# Substitutions in a minibinder against a Lacinutrix peptidoglycan-binding protein

The target is a peptidoglycan-binding protein from Lacinutrix.

Target sequence: MVRAKYQGVLDLGEKLKIQNGDVSEANGVLTVKGTAATQYEKNLLWDEIKAAGGENPSDIVADIAVADTSVFARHTVKSGETLGAIAKQYYGSAGKYNSIFKANTDILKNPDVIHPNQELIIPNL

Starting binder: SRLAQLGRLEAFSHPDEIRHAVRVAARALGKPGLSSRSVERLVRFVQRVFREGRSMSDPRTREEFLRLLREAQ

The two are predicted to dock like this:
């Protein structure tokens, strides 16, 4: 019963390739453990927990570690993206694009020029 | 341990994760019925820790949190 309620969380965890995942159910409480690659991906899981369980759900316990705490996220550039749009996606603010540029000067020479399939580090702010 | 979630909190942690970690800790200390007001006070403590550049992985900070939790209603 509770597993079905949170199936969206489990499906997202599979899509994100959560490592060392463990899911168990006892006494109407779903327990989810594992390791997300980045903090951003753990936050996506918490968005999904909120979507399924609402405010302060008591039927789920989640213990998700983060494998790489040196970055907030990693991003593969898609066709048509700008650093501003990427900054809005991860930080909620296009104005923080310069932080992304500065973290990626090994491959970016100009903040206005990025190309599909470039692999960017999205730094912790 | 049931306090592990507190130690995993970072400044960028999702607000619902922070609240969850507080409630898990409360259950671990025998306080499953902690009031919403008390939970929010503890959440604000955690947020203050981050604003001050401190960490919830620090044992002294966790001890201070646990003292506040033990006193809470």
């Amino acid at each position: 019963m509770v597993r079905a309620k949170y199936q969206g969380v489990l499906d997202l965890g599979e899509k994100l390739k959560i490592q060392n995942g463990d899911v168990s159910e006892a006494n109407g409480v779903l327990t989810v453990k594992g390791t997300a690659a980045t903090q951003y991906e753990k936050n996506l899981l918490w968005d999904e927990i909120k979507a399924a369980g609402g405010e302060n759900p008591s039927d789920i316990v989640a213990d998700i570690a983060v494998a790489d705490t040196s970055v907030f996220a990693r991003h593969t550039v898609k066709s048509g993206e700008t650093l501003g749009a990427i900054a809005k996606q991860y930080y909620g603010s296009a104005g923080k694009y310069n932080s992304i540029f500065k973290a990626n000067t090994d491959i970016l020479k100009n903040p206005d020029v990025i190309h599909p399939n470039q692999e960017l580090i999205i730094p912790n702010l | 341990s049931r306090l592990a979630q507190l130690g995993r909190l970072e400044a960028f942690s999702h607000p619902d994760e922070i609240r969850h970690a507080v409630r898990v800790a409360a259950r671990a200390l025998g306080k499953p019925g902690l009031s919403s007001r008390s939970v929010e006070r503890l959440v604000r403590f955690v947020q203050r820790v981050f604003r001050e550049g401190r960490s919830m992985s620090d044992p002294r900070t966790r001890e201070e949190f646990l003292r506040l939790l033990r006193e809470a209603q």

All structures and effects on binding described here were computed, not measured.

## His14→Ile and Arg27→Lys

Predicted affinity fell with His14→Ile and Arg27→Lys. In the binder's loop, His14 had hydrogen-bonded to target Asp47 and, through its backbone, to Asn43. Ile14 still lay against target Asn43 and Trp46 but made neither bond, which probably outweighed new contacts elsewhere. In helix 2, Lys27 lost arginine's marginal contact with target Val61.

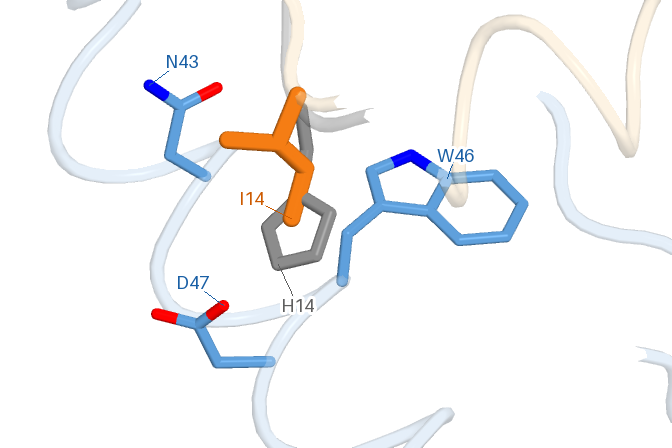
His14→Ile beside target Asn43, Trp46 and Asp47, with the old side chain gray, the new one orange and target residues blue. The close-ups each come from a single predicted structure, whose polar contacts are dashed; the discussion ignores those that don't recur across predictions.

## Arg8→Trp and Phe12→Thr

This mutant ranked far below the starting design and had no reliable binding pose. Arg8, in helix 1, had formed a salt bridge with target Asp63, which neutral tryptophan cannot do. The loop residue Phe12 had nestled against target Phe72, Asn124 and Leu125, a surface threonine may be too small to cover.

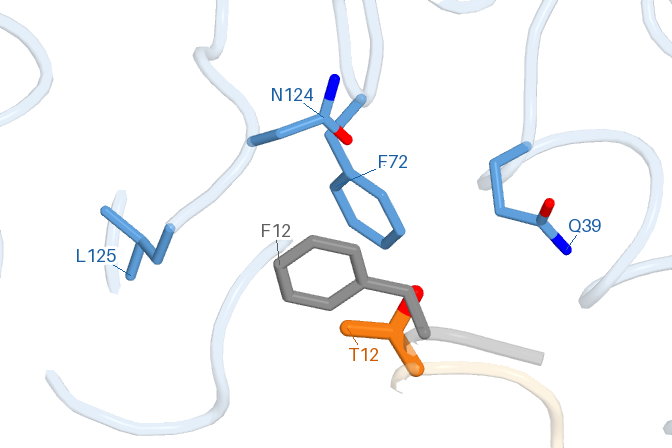
Phe12→Thr, overlaid on the earlier pose, with target Gln39, Phe72, Asn124 and Leu125.

## Glu17→Gln and Arg23→Tyr

Glu17→Gln with Arg23→Tyr, both in helix 2, brought a large predicted loss and left the pose uncertain. Glu17 had rested against target Trp46 and paired with Lys42. Glutamine keeps the shape but not the charge, suggesting that the salt bridge mattered, although replacing Arg23 beside target Asn56 may also have contributed.

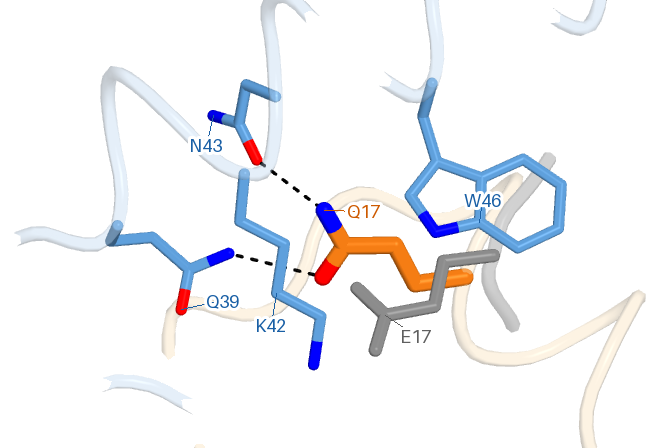
Glu17→Gln with target Gln39, Lys42, Asn43 and Trp46.

## Phe12→Ile and Glu17→Leu

Predicted affinity was far lower with these two aliphatic substitutions, and no dependable pose emerged. Isoleucine lacks the flat ring that had met target Phe72, and leucine cannot pair with target Lys42. Hydrophobicity alone was apparently not enough.

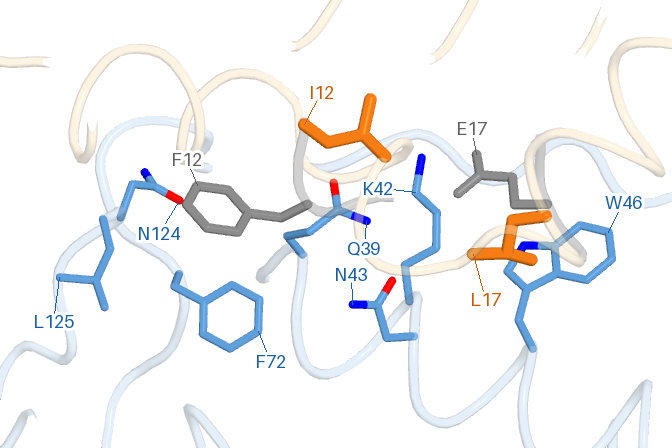
Phe12→Ile and Glu17→Leu, overlaid on the earlier pose, near target Lys42, Trp46, Phe72 and Leu125.

## Gln5→Phe and Asp16→Trp

The mutant carrying Gln5→Phe and Asp16→Trp outperformed the starting design in silico and became the running best. Asp16, in helix 2, had formed a salt bridge with target Lys50 but sat near the like-charged Glu55. Trp16 spread across target Trp46, Lys50, Glu55 and Pro57 and hydrogen-bonded to the Gly54 backbone. Broader packing and relief of repulsion plausibly repaid the lost salt bridge. In helix 1, Phe5 touched target Asp63 as glutamine had, and its share of the gain was unclear.

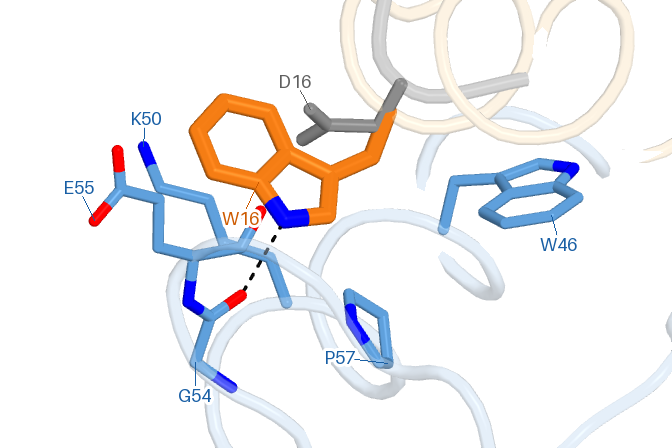
Asp16→Trp with target Trp46, Lys50, Gly54, Glu55 and Pro57.

## Phe12→Gln and His14→Phe

Predicted affinity dropped steeply with Phe12→Gln and His14→Phe, and the binder could not be placed with confidence. Position 12 lost the ring that had contacted target Phe72, Tyr91, Asn124 and Leu125. Position 14 remained aromatic, but phenylalanine has no ring nitrogen to hydrogen-bond with target Asp47.

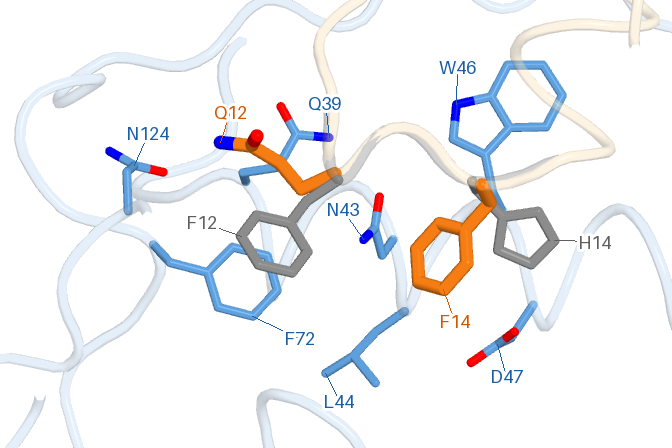
Phe12→Gln and His14→Phe, overlaid on the earlier pose, near target Asn43, Trp46, Asp47 and Phe72.

## Glu17→Thr and His20→Phe

This pair ranked far lower than the running best, with no convincing pose. Short, neutral threonine could not replace the salt bridge to target Lys42. His20, in helix 2, had lain against target Trp46, Val61 and Ala62 and hydrogen-bonded to the Ala62 backbone, a bond unavailable to a phenyl ring.

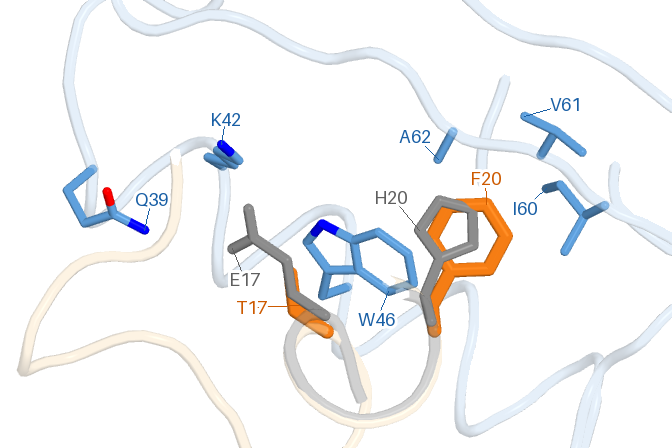
Glu17→Thr and His20→Phe, overlaid on the earlier pose, near target Lys42, Trp46, Val61 and Ala62.

## Glu10→Ser and Ser36→Leu

Predicted affinity rose with Glu10→Ser and Ser36→Leu, making this mutant the running best. Ser10, in the loop, only grazed target Gln39, as glutamate had. In helix 3, Leu36 brushed target Glu55 and Asn56, where serine had made no lasting contact. Binder Arg19 gained a hydrogen bond to the Glu55 backbone, while Phe5 lost touch with target Asp63 and Trp16 with Trp46. The new bond may have helped, but these small shifts did not clearly explain the gain.

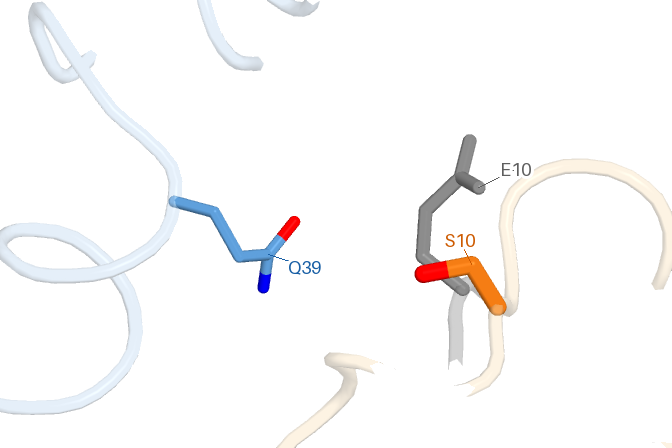
Glu10→Ser beside target Gln39.

## Arg19→Thr and Leu36→Ile

A large predicted loss followed Arg19→Thr and Leu36→Ile. Thr19, in helix 2, lacked arginine's hydrogen bond to the target Glu55 backbone and, like Ile36, only skimmed Asn56. Binder Arg23 also lost its hydrogen bond to Asn56, although Phe5 regained target Asp63. Arginine's reach probably helped to hold this target loop.

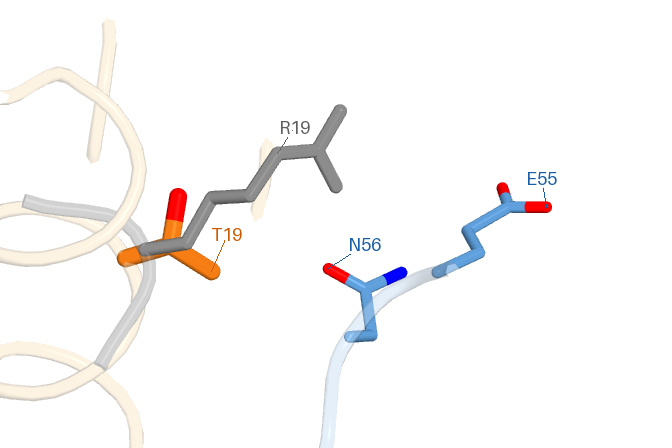
Arg19→Thr with target Glu55 and Asn56.

## Arg19→Gln and His20→Phe

Combining Arg19→Gln with His20→Phe lowered predicted affinity sharply. Gln19 made only glancing contact with target Glu55. Phe20 stayed against target Trp46 and Val61 but lost Ala62. The hydrogen bonds to the Glu55 and Ala62 backbones were both gone, and a new one from binder Glu17 to target Gln39 apparently did not compensate.

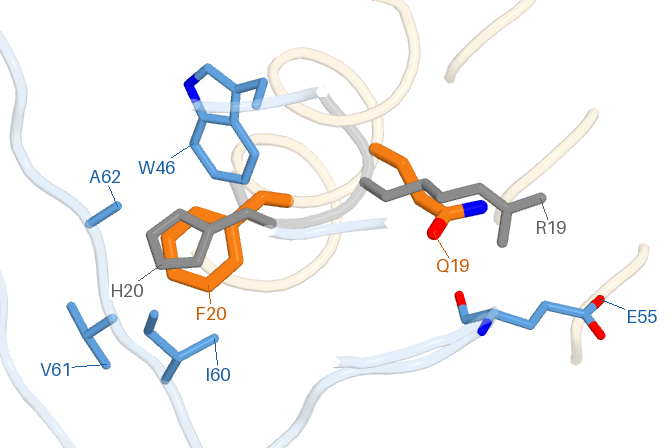
Arg19→Gln and His20→Phe with target Trp46, Glu55, Val61 and Ala62.

## Phe12→Gln and Glu17→Met

This mutant underperformed by a wide margin in silico, and its pose was unresolved. Glutamine removed the ring beside target Phe72 and Leu125. Methionine is long enough that it might preserve the contact with target Trp46, but it offers Lys42 no countercharge.

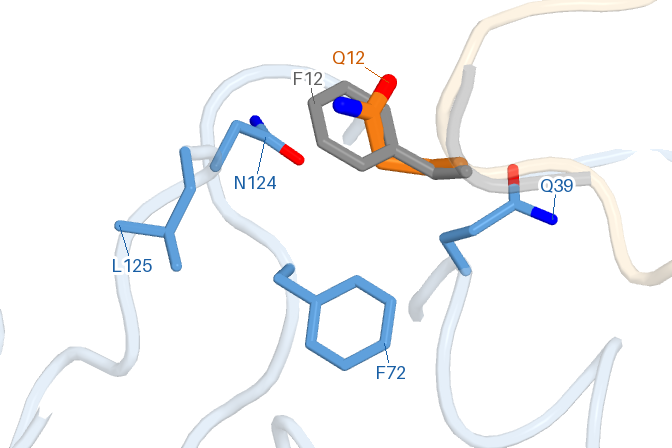
Phe12→Gln, overlaid on the earlier pose, with target Gln39, Phe72, Asn124 and Leu125.

## Phe12→Tyr and His14→Ser

With Phe12→Tyr and His14→Ser, predicted affinity was much lower and no trustworthy pose was found. Tyrosine retained an aromatic ring for target Phe72, whereas serine removed the imidazole that had contacted target Asn43, Trp46 and Asp47. The more drastic change at position 14 was the likelier cause.

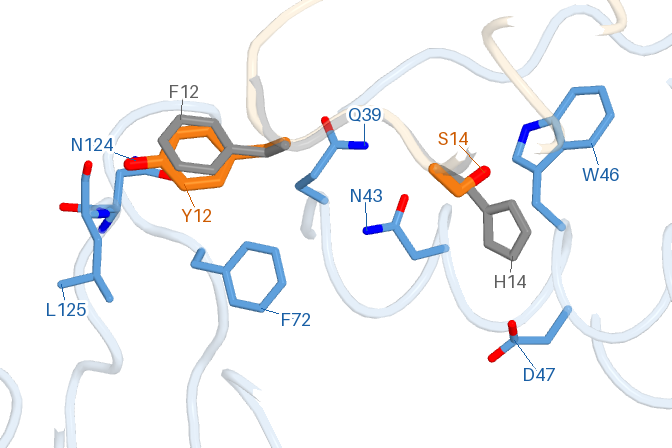
Phe12→Tyr and His14→Ser, overlaid on the earlier pose, near target Asn43, Trp46, Asp47 and Phe72.

## Glu17→Lys and Leu36→Val

These substitutions gave a large predicted loss and no well-defined complex. Lysine put a positive charge where glutamate had paired with target Lys42, presumably turning attraction into repulsion. Valine shortened a side chain that had only lightly touched target Glu55 and Asn56.

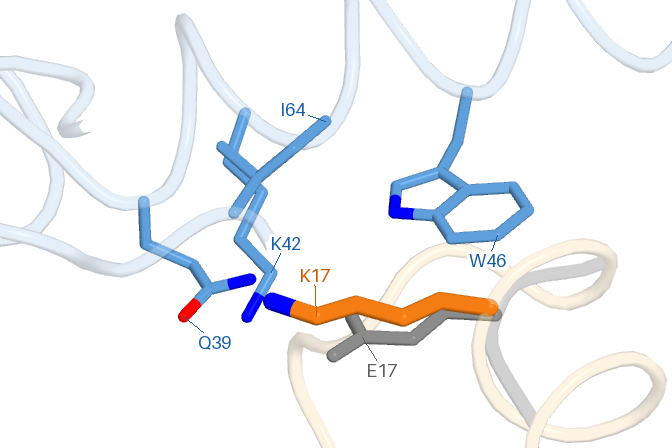
Glu17→Lys, overlaid on the earlier pose, with target Gln39, Lys42, Trp46 and Ile64.

## His14→Phe and Glu17→Arg

The His14→Phe, Glu17→Arg mutant ranked far lower, again without a credible pose. It removed the partners of both target Asp47 and Lys42, which flank Trp46 on the same helix. Arginine would also be expected to repel Lys42.

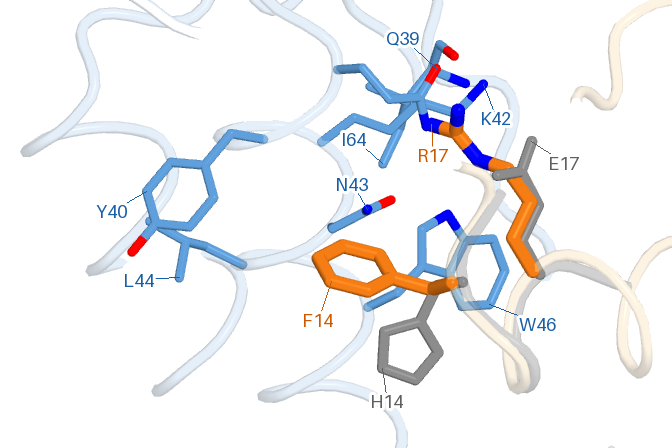
His14→Phe and Glu17→Arg, overlaid on the earlier pose, near target Lys42, Asn43 and Trp46.

## Phe12→Tyr and Arg27→Glu

Predicted affinity was higher with Phe12→Tyr and Arg27→Glu, and this mutant became the running best. Tyr12 kept the contacts with target Gln39, Phe72 and Asn124 and its own backbone hydrogen bond to Asn43. It exchanged packing against target Leu125 for a hydrogen bond to that residue's backbone, a plausible source of the gain.

Position 27 had no persistent target contact before or after, though an indirect effect was possible. Binder Arg23 moved from target Asn56 to touch Ser58 and bond to the Ile60 backbone, and Phe5 returned to target Asp63. Tyrosine's compatibility here pointed further to His14→Ser as the cause of the earlier loss.

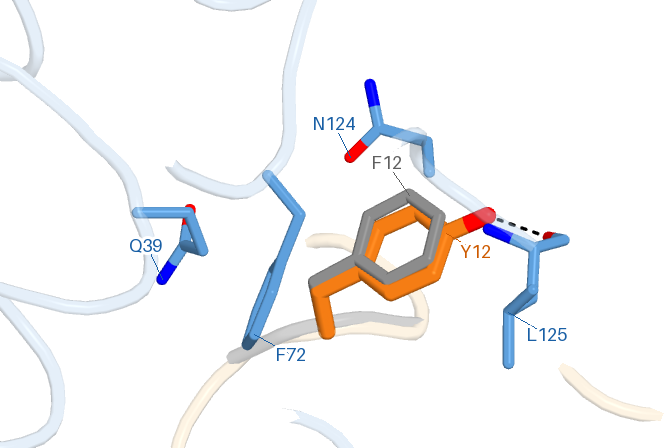
Phe12→Tyr with target Gln39, Phe72, Asn124 and Leu125.

## Arg8→Phe and Arg19→Tyr

Predicted affinity fell far below the running best with Arg8→Phe and Arg19→Tyr, and the pose became uncertain. The substitutions removed the arginines that had formed the salt bridge to target Asp63 and the hydrogen bond to the Glu55 backbone. Neutral rings probably suited these polar sites poorly.

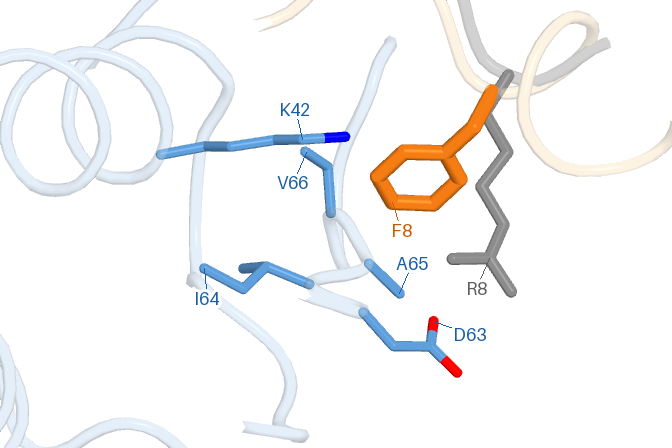
Arg8→Phe, overlaid on the earlier pose, with target Lys42, Asp63, Ile64 and Ala65.

## The final design

The best design overall carried Gln5→Phe, Glu10→Ser, Phe12→Tyr, Asp16→Trp, Arg27→Glu and Ser36→Leu. It ranked far higher than the starting binder, and its interface was predicted with confidence.

Final binder: SRLAFLGRLSAYSHPWEIRHAVRVAAEALGKPGLSLRSVERLVRFVQRVFREGRSMSDPRTREEFLRLLREAQ

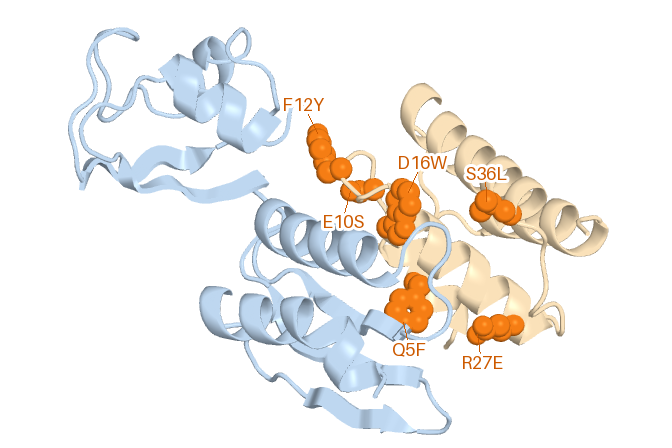
The final complex, with the target pale blue, the binder pale orange and side chains that differ from the start as orange spheres.

## What the target wants from a binder

Substitutions always came in pairs, so preferences at individual positions are inferences. The predictions favored an interface carried by the binder's loop and helix 2, with polar partners around target Trp46: His14 for Asp47, Glu17 for Lys42 and His20 for the Ala62 backbone. Every mutant that replaced one of these ranked lower.

Aromatic side chains were favored at two other binder positions. Position 12 suited phenylalanine or tyrosine against target Phe72, with tyrosine also bonding to the Leu125 backbone. Position 16 suited tryptophan across target Lys50, Glu55 and Pro57. Long, positive arginines were favored at position 8 for target Asp63 and at position 19 for the Glu55 backbone. Evidence was weaker for Arg23 and Leu36 near the target's loop, and for positions 5, 10 and 27.

The predictions argued against neutralizing or reversing the charge at position 17, removing the ring at position 12, and trading the bonding histidines or arginines for side chains that cannot reproduce their polar contacts.